# A minibinder against bacterial RNA 2',3'-cyclic phosphodiesterase

Near the end of a helix in bacterial RNA 2',3'-cyclic phosphodiesterase sits a valine that offers a partner two things: a greasy side chain to pack against and a backbone available for hydrogen bonding. Around it lie a second valine, a methionine, a proline and several charged residues. This surface is the target for an 87-residue minibinder.

Target sequence: MPATQRPSPERTHAGGFAEMTEPTEKTHRLFVACELPEDVRHTVGGLVESLREQSDGAVRWVNPSNLHVTLKFLGEVPERQIPAVKMALQEAVVRHSAFFLELANIGTFGGREGLRVMWAAVAGDVLRLEALARDVNRALSVVGFERETRPFRPHLTLGRVRNEVGTRQRAELEVAVGKIEIPECEWRTTEISLVRSRLHPDGARHDTVATFPLRAPPPQG

Starting binder: MKKYTDKEIKEKIKPIQDFYAEIAYKMDQGEKPSKEDVQTLKDHLEELKDFIKQLEEEGQEDSQLYKQLVEAKKFVEKMIEEIEKEQ

Here is the predicted structure of the unmutated complex.
Amino acid sequence: MPATQRPSPERTHAGGFAEMTEPTEKTHRLFVACELPEDVRHTVGGLVESLREQSDGAVRWVNPSNLHVTLKFLGEVPERQIPAVKMALQEAVVRHSAFFLELANIGTFGGREGLRVMWAAVAGDVLRLEALARDVNRALSVVGFERETRPFRPHLTLGRVRNEVGTRQRAELEVAVGKIEIPECEWRTTEISLVRSRLHPDGARHDTVATFPLRAPPPQG
Amino acid sequence: MKKYTDKEIKEKIKPIQDFYAEIAYKMDQGEKPSKEDVQTLKDHLEELKDFIKQLEEEGQEDSQLYKQLVEAKKFVEKMIEEIEKEQ
């Protein structure tokens, strides 16, 4: 029974439903952050490498070039909205001066199965950082991004425990993290960045879409 | 006197936000906003002022919606200023 004798349907239907054109809207995964100076990335990178040696492959560690203090996640943002986001961020930084941050203790976050996330706390001029984050959040609400109502908790995400890691190994990691000595590390924050995250086979890659300088630092006493 | 609920105000804000995002996009692409575009922004500015006035009359100056409207008003005012400055 030859299938080749089956007639083909006509392609000139007046239905107005058969044609698909280009997707209507391109999006980018964006967030707003304070990026780290190169020497700070190197210092934190050394900390990450020390922890990696003790983790036996259980942790997906952040690439040092991706280290940052997140101010606000935007999620998937239509390309058409990026200029309005930039205008909002320019307004958000107008009244903010550069300030100092420093590396503090390592913390962990877990769930029912134990340790899930390792992070470094950020100290220093944290009240100024919180005020900047608050104004970023407010300014972006003007262009349609929902306000974050949870407390801002500044930190550097260092790594995430892989899903397949068992409870015993998670407990061992938490003990090891608790013993790590934190290097002294202080830096000046002079700008915020609009950052794009792209998924690649070897992990997330970040690129800076725009930067927004803060005013000169206040006089030091 | 016509009054809006908070829900109605939030629903009316969305097309205003969409419009000024469109204008920001045009400017970023090198396109000059038309006189009609500027008039639409000015009409939106008046809508925002009406919502702000209503919330002030209701004693709602501490609300998050009021603060959002005040910031939106500032954003639109700045946008109009930038457009007209280049003319």

The structures and outcomes here are computed rather than measured, so read every effect on binding as a prediction.

The starting binder meets that valine, V142, with two helices. From helix 1, Q17 and Y20 hydrogen bond to its backbone, while A24, Y25 and D28 gather around the target's P83. From helix 3, E71 and F75 lie against V142, M79 meets the target's M87, and K78 pairs with the target's E91. Each trial makes one mutation in the incumbent, the best design up to that point, and is judged against it.

## Helix 1 at the target's P83

In trial 1, once D28Y is made, the predicted interaction with the target is weakened. The binder's D28 rests against the target's P83, and with tyrosine in its place the complex cannot be modeled with confidence. Aromatic rings often stack well on proline, but this position may prefer a small or charged side chain. Without a reliable structure, that remains a guess. The starting design stays.

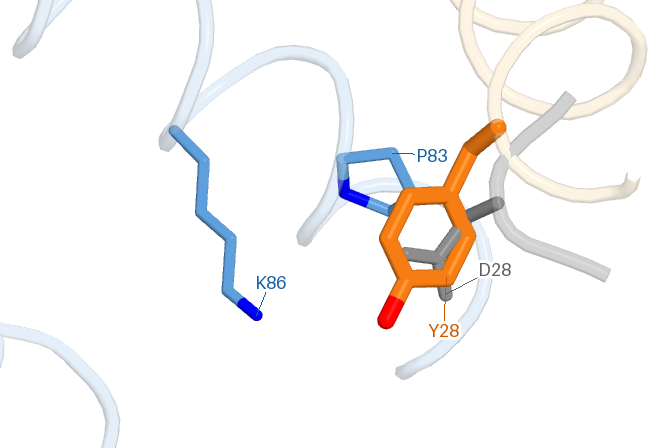
D28Y beside the target's P83 and K86, with the old side chain in gray, the new one in orange and target residues in blue. Throughout, dashed lines are the polar contacts of just the one model drawn; only those that persist from model to model count as bonds in the text.

## Helix 3 at the target's R147 loop

After K67D in trial 2, the binder is predicted to hold the target far more tightly than the incumbent does. The lysine has no consistent partner, whereas the aspartate forms a salt bridge with the target's R147. Reversing the charge probably turns an unfavorable neighbor for that arginine into an attractive one. The binder's Q64 also settles against R147, and its F75 trades the target's V143 for A84. K67D is carried forward.

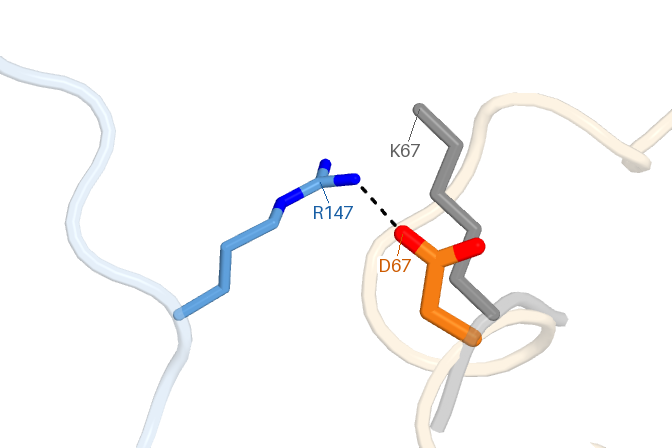
K67D and the target's R147, with the old binder laid onto the new pose.

Trial 3, Q64D, is a step back from the incumbent in predicted binding. The binder's glutamine lies along the target's E146 and R147, but the shorter aspartate only grazes R147. The pose shifts, rearranging helix 1 contacts and breaking the salt bridge from binder E22 to target R80. A negative charge near an arginine apparently does not make up for lost reach, and Q64 stays.

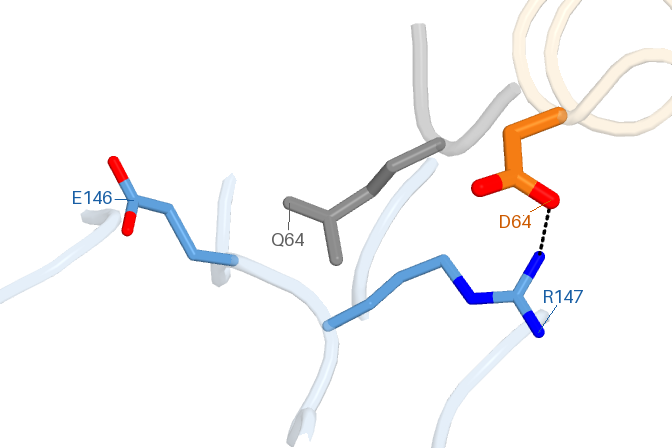
Q64D with the target's E146 and R147.

For D67Y in trial 4, the computed change in binding is a large decrease. Tyrosine hardly meets the target's R147 and cannot replace the aspartate's salt bridge, and binder E22 again parts from target R80. Aspartate outranks both a positive and an aromatic residue here, which suggests that its charge is what counts. The incumbent keeps D67.

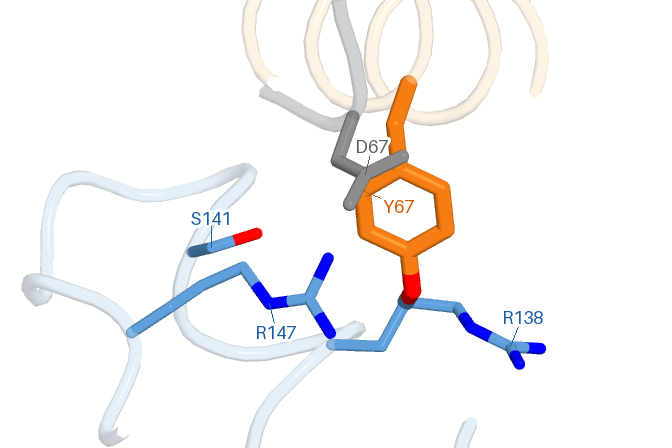
D67Y with the target's R138, S141 and R147.

## Along the target helix from R80 to M87

Trial 5 brings E22N, which is predicted to reduce affinity. On binder helix 1, glutamate forms a salt bridge with the target's R80, while the shorter, neutral asparagine finds no lasting contact. The binder's E71 and F75 pick up some packing elsewhere, but seemingly too little to compensate. The mutation is dropped.

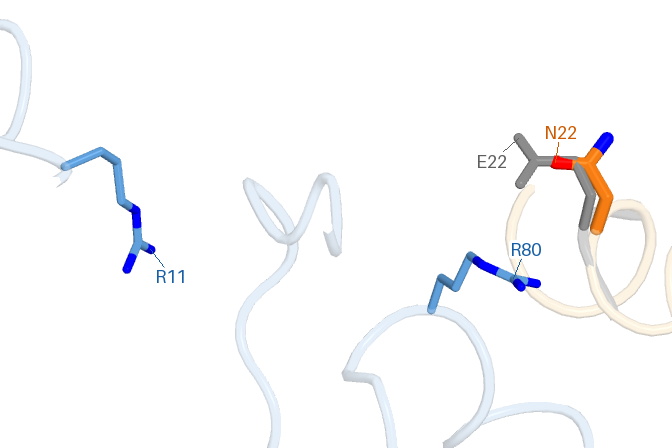
E22N with the target's R11 and R80.

In trial 6, the effect of M79S on modeled binding is a large reduction. The binder's M79, on helix 3, lies against the target's M87, a pairing of two flexible, nonpolar side chains. The serine variant yields no trustworthy pose, so its contacts are unknown, but serine is plausibly too short and polar for the job. M79 stays.

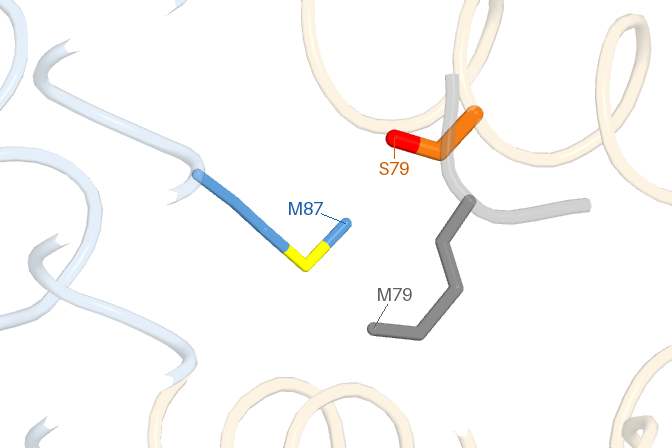
M79S with the target's M87.

## The V142 patch and neighboring E91

Once E71L is made in trial 7, the predicted interaction is strengthened. In the incumbent, this helix 3 glutamate packs only against the target's R138. Leucine keeps that contact and also covers V142, and a nonpolar side chain is likely the better neighbor for a valine.

Helix 1 adjusts too. The binder's Q17 now leans on target V142, and its Y20 leaves V142, hydrogen bond included, for the target's A84 and V143. The bridge from binder E22 to target R80 disappears, so a design can improve without it. E71L joins K67D in the incumbent.

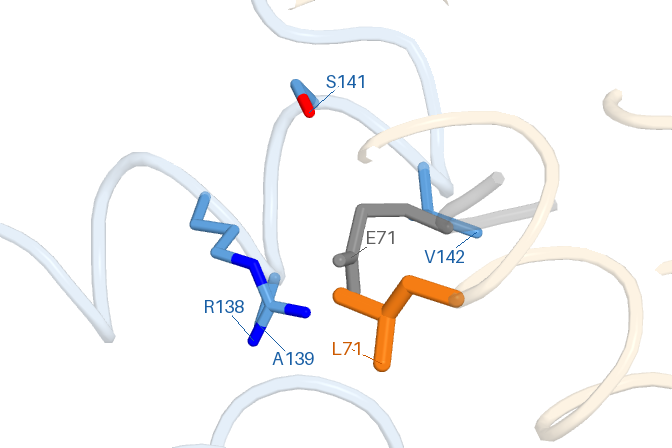
E71L with the target's R138, A139, S141 and V142.

After K78Y in trial 8, the binder is expected to hold on far more loosely than the incumbent does. The helix 3 lysine forms a salt bridge with the target's E91, whereas tyrosine lies against M87 instead. The binder's K74 loses its own bridge to E91 as well, and helix 1 returns to its earlier Y20 and E22 contacts. The new packing seems a poor exchange for two charge pairs, and K78 is retained.

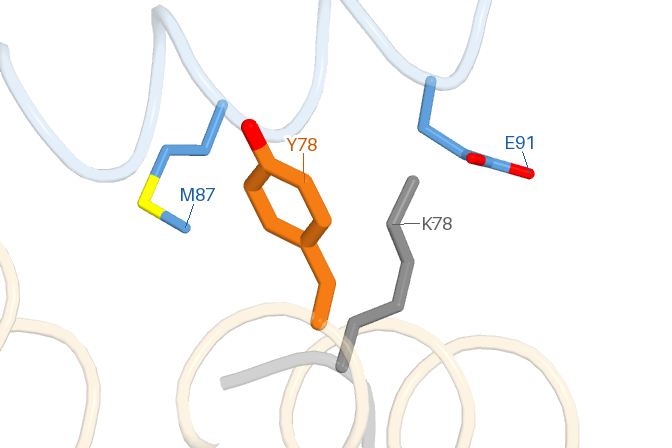
K78Y with the target's M87 and E91.

Trial 9, I13F, improves on the incumbent in predicted binding. Isoleucine at this helix 1 position makes no regular contact with the target, and phenylalanine only brushes V142. Over on helix 3, however, the binder's A72 now packs against that same valine. The larger ring may help seat the two helices around it, though such modest contact changes do not fully explain the gain. I13F is carried forward with K67D+E71L.

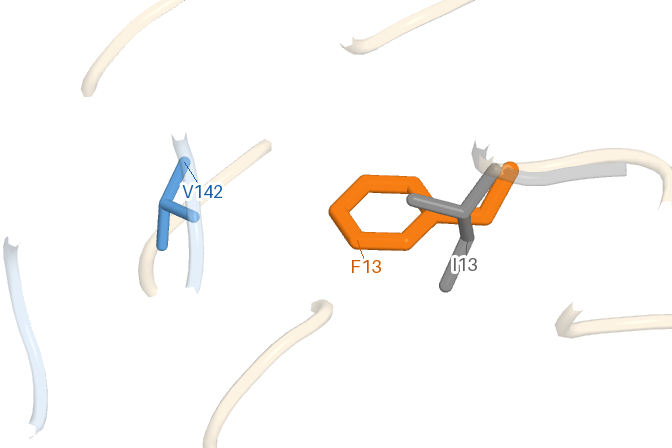
I13F with the target's V142.

## The flanks at P83 and R147

For D28L in trial 10, computed binding shows a large decrease. Leucine sits against the target's P83 just as aspartate does, so the local contact offers little explanation. Farther off, binder A72 loses target V142, and packing against target E91 passes from binder K78 to K74. Both leucine and tyrosine fall short here, hinting that aspartate's charge or polarity matters. D28 stays.

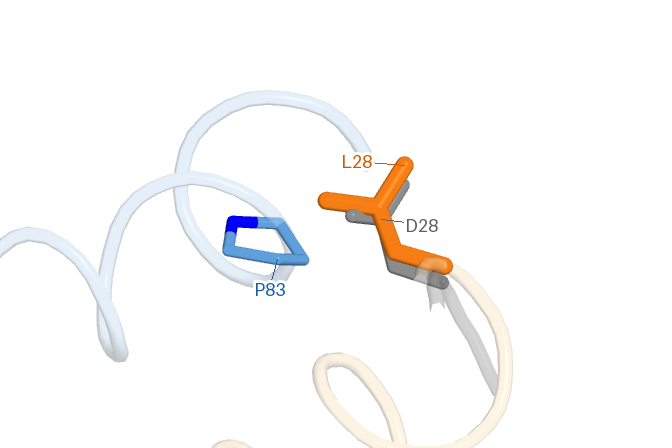
D28L with the target's P83.

Trial 11 brings Q64E, which is predicted to leave affinity about the same. In this incumbent the binder's glutamine only skims the target's R147, and glutamate packs against it without forming a salt bridge. Glutamate shares aspartate's charge but glutamine's length, so reach may matter more than charge at this position, although Q64D was tried on an earlier incumbent. The mutation is not kept.

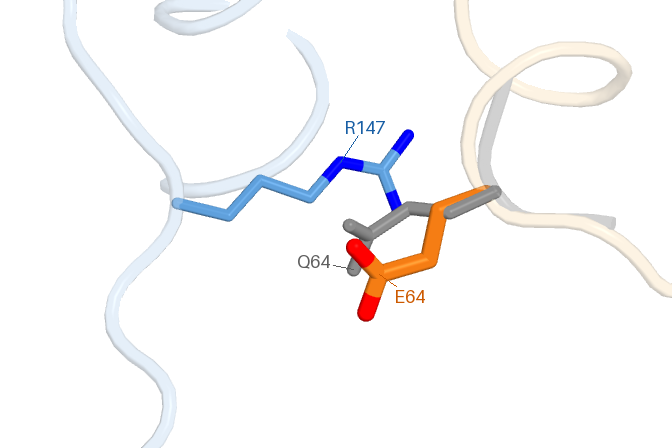
Q64E with the target's R147.

## The tyrosines of helix 1

In trial 12, the effect of Y20V on predicted binding is a reduction. The binder's tyrosine spans the target's A84, M87 and V143, linking two target helices. Valine scarcely reaches M87 and V143 and misses A84. Binder F75 picks up M87, while binder K78 loses its packing on target E91. Being nonpolar appears insufficient without the size to cover the patch, and Y20 remains.

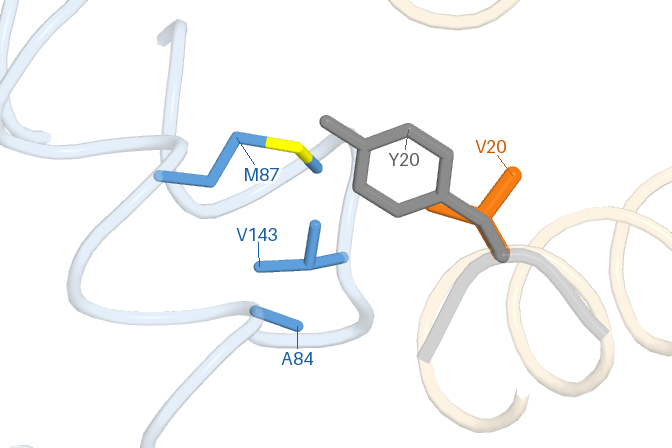
Y20V with the target's A84, M87 and V143.

Once Y25D is made in trial 13, the modeled interaction is severely undermined. The binder's tyrosine lies against the target's R80 and P83, and the aspartate variant has no dependable docked structure. An acid could in principle pair with the arginine, but the result suggests that the broad surface of the ring is worth more. The incumbent keeps Y25.

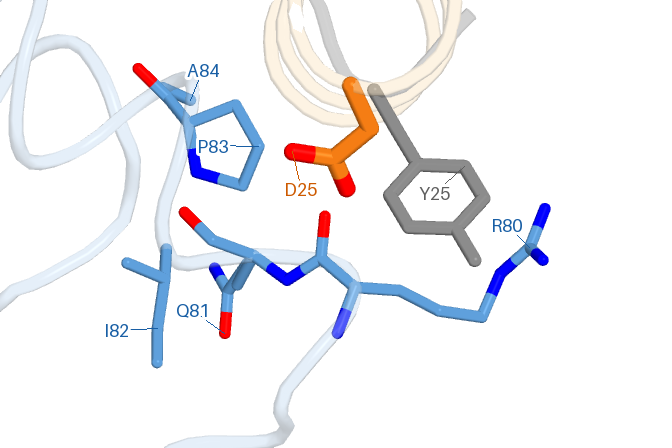
Y25D with the target's R80, Q81, I82, P83 and A84, the variant laid onto the earlier design's pose.

## The target-facing side of helix 3

After A72K in trial 14, the binder is predicted to grip the target far more loosely than the incumbent does. Lysine preserves alanine's packing against the target's V142 and even adds a hydrogen bond to its backbone. Meanwhile, the binder's Q17 loses its hydrogen bonds to the backbone of target S141 and V142. The long side chain probably displaces a better-placed partner, so the new bond comes at a net cost. A72 stays.

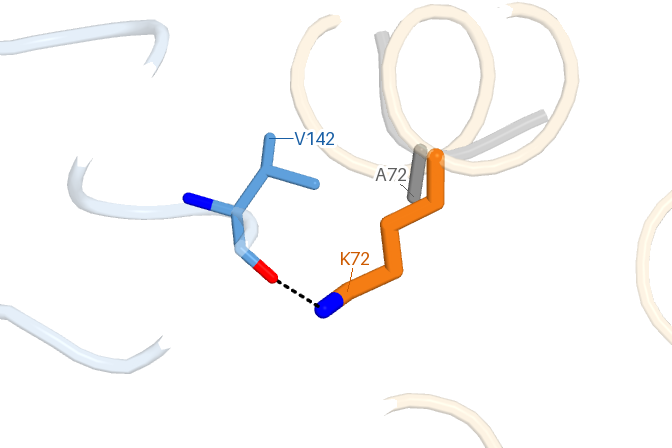
A72K with the target's V142.

Trial 15, L71Y, is a large regression in predicted binding. The binder's leucine by now touches the target's R138, A139 and V142. Tyrosine hydrogen bonds to D135 and R138 and still lies along the arginine, but it gives up A139 and V142. Binder F75 also loses target E91, and the binder's Y20 and E22 revert to their earlier contacts. As with glutamate, a polar tip seems less useful here than compact, nonpolar cover for the valine. L71 is retained.

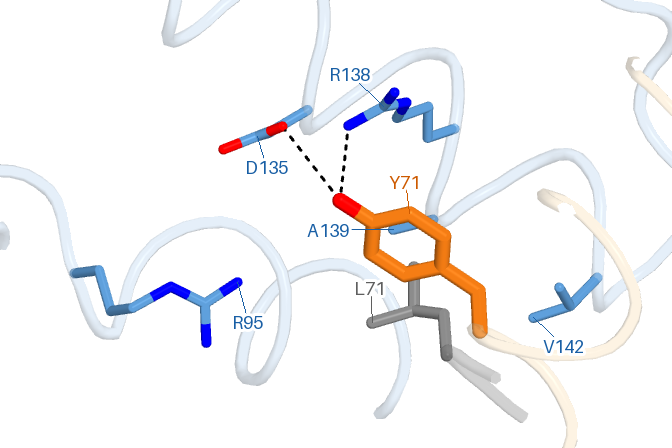
L71Y with the target's R95, D135, R138, A139 and V142.

For E82L in trial 16, computed binding is essentially unchanged. The glutamate, near the end of binder helix 3, has no stable partner on the target, and leucine makes only glancing contact with M87. The position probably lies too far out for either residue to matter much, and the incumbent stands.

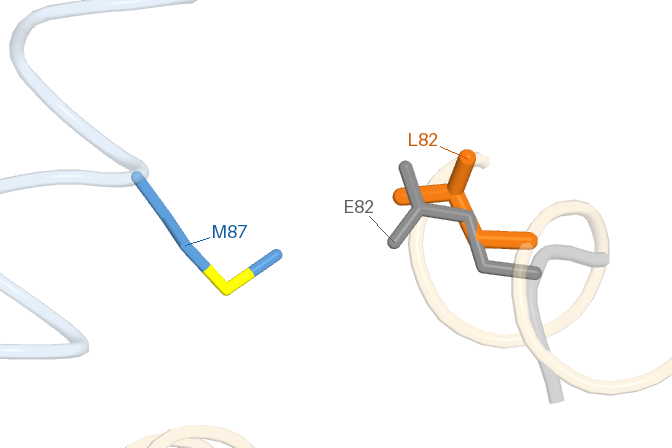
E82L with the target's M87.

## The whole interface

The best design overall is I13F+K67D+E71L. Its predicted binding is far better than that of the starting design, and its interface is modeled with confidence.

Final binder: MKKYTDKEIKEKFKPIQDFYAEIAYKMDQGEKPSKEDVQTLKDHLEELKDFIKQLEEEGQEDSQLYDQLVLAKKFVEKMIEEIEKEQ

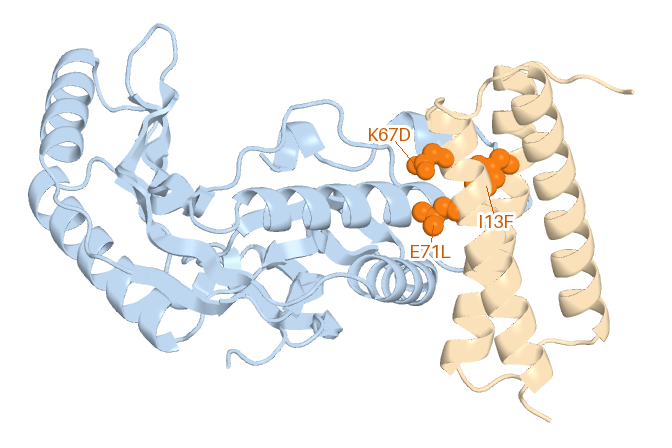
The final complex, with the target in pale blue, the binder in pale orange and the side chains changed by I13F+K67D+E71L as orange spheres.

The predictions favor a nonpolar center over the target's V142, V143 and M87. On the binder, that means leucine at 71, a small residue at 72, a large ring at 20 and methionine at 79, with phenylalanine at 13 perhaps helping indirectly. The binder's F75 packs broadly in this center, and its Q17 and Q68 hydrogen bond to the target's backbone, though none of those three is varied on its own.

Around the center, the models favor matched charges: aspartate at binder position 67, which ends up bridging the target's R138 and R147, and lysine at 78, which joins binder K74 at the target's E91. Beside the target's P83, they prefer a binder with tyrosine at 25 and aspartate at 28. Binder position 64 accepts glutamine or glutamate, and 82 accepts glutamate or leucine. Glutamate beats asparagine at 22 where it is tested, although its salt bridge is absent from the final model.

The predictions argue against shortening the binder side chains that reach the target at 20, 25, 64 and 79, against replacing the charges at 28, 67 and 78 with uncharged bulk, and against enlarging 71 or 72 for a new hydrogen bond at the expense of existing contacts around the target's V142.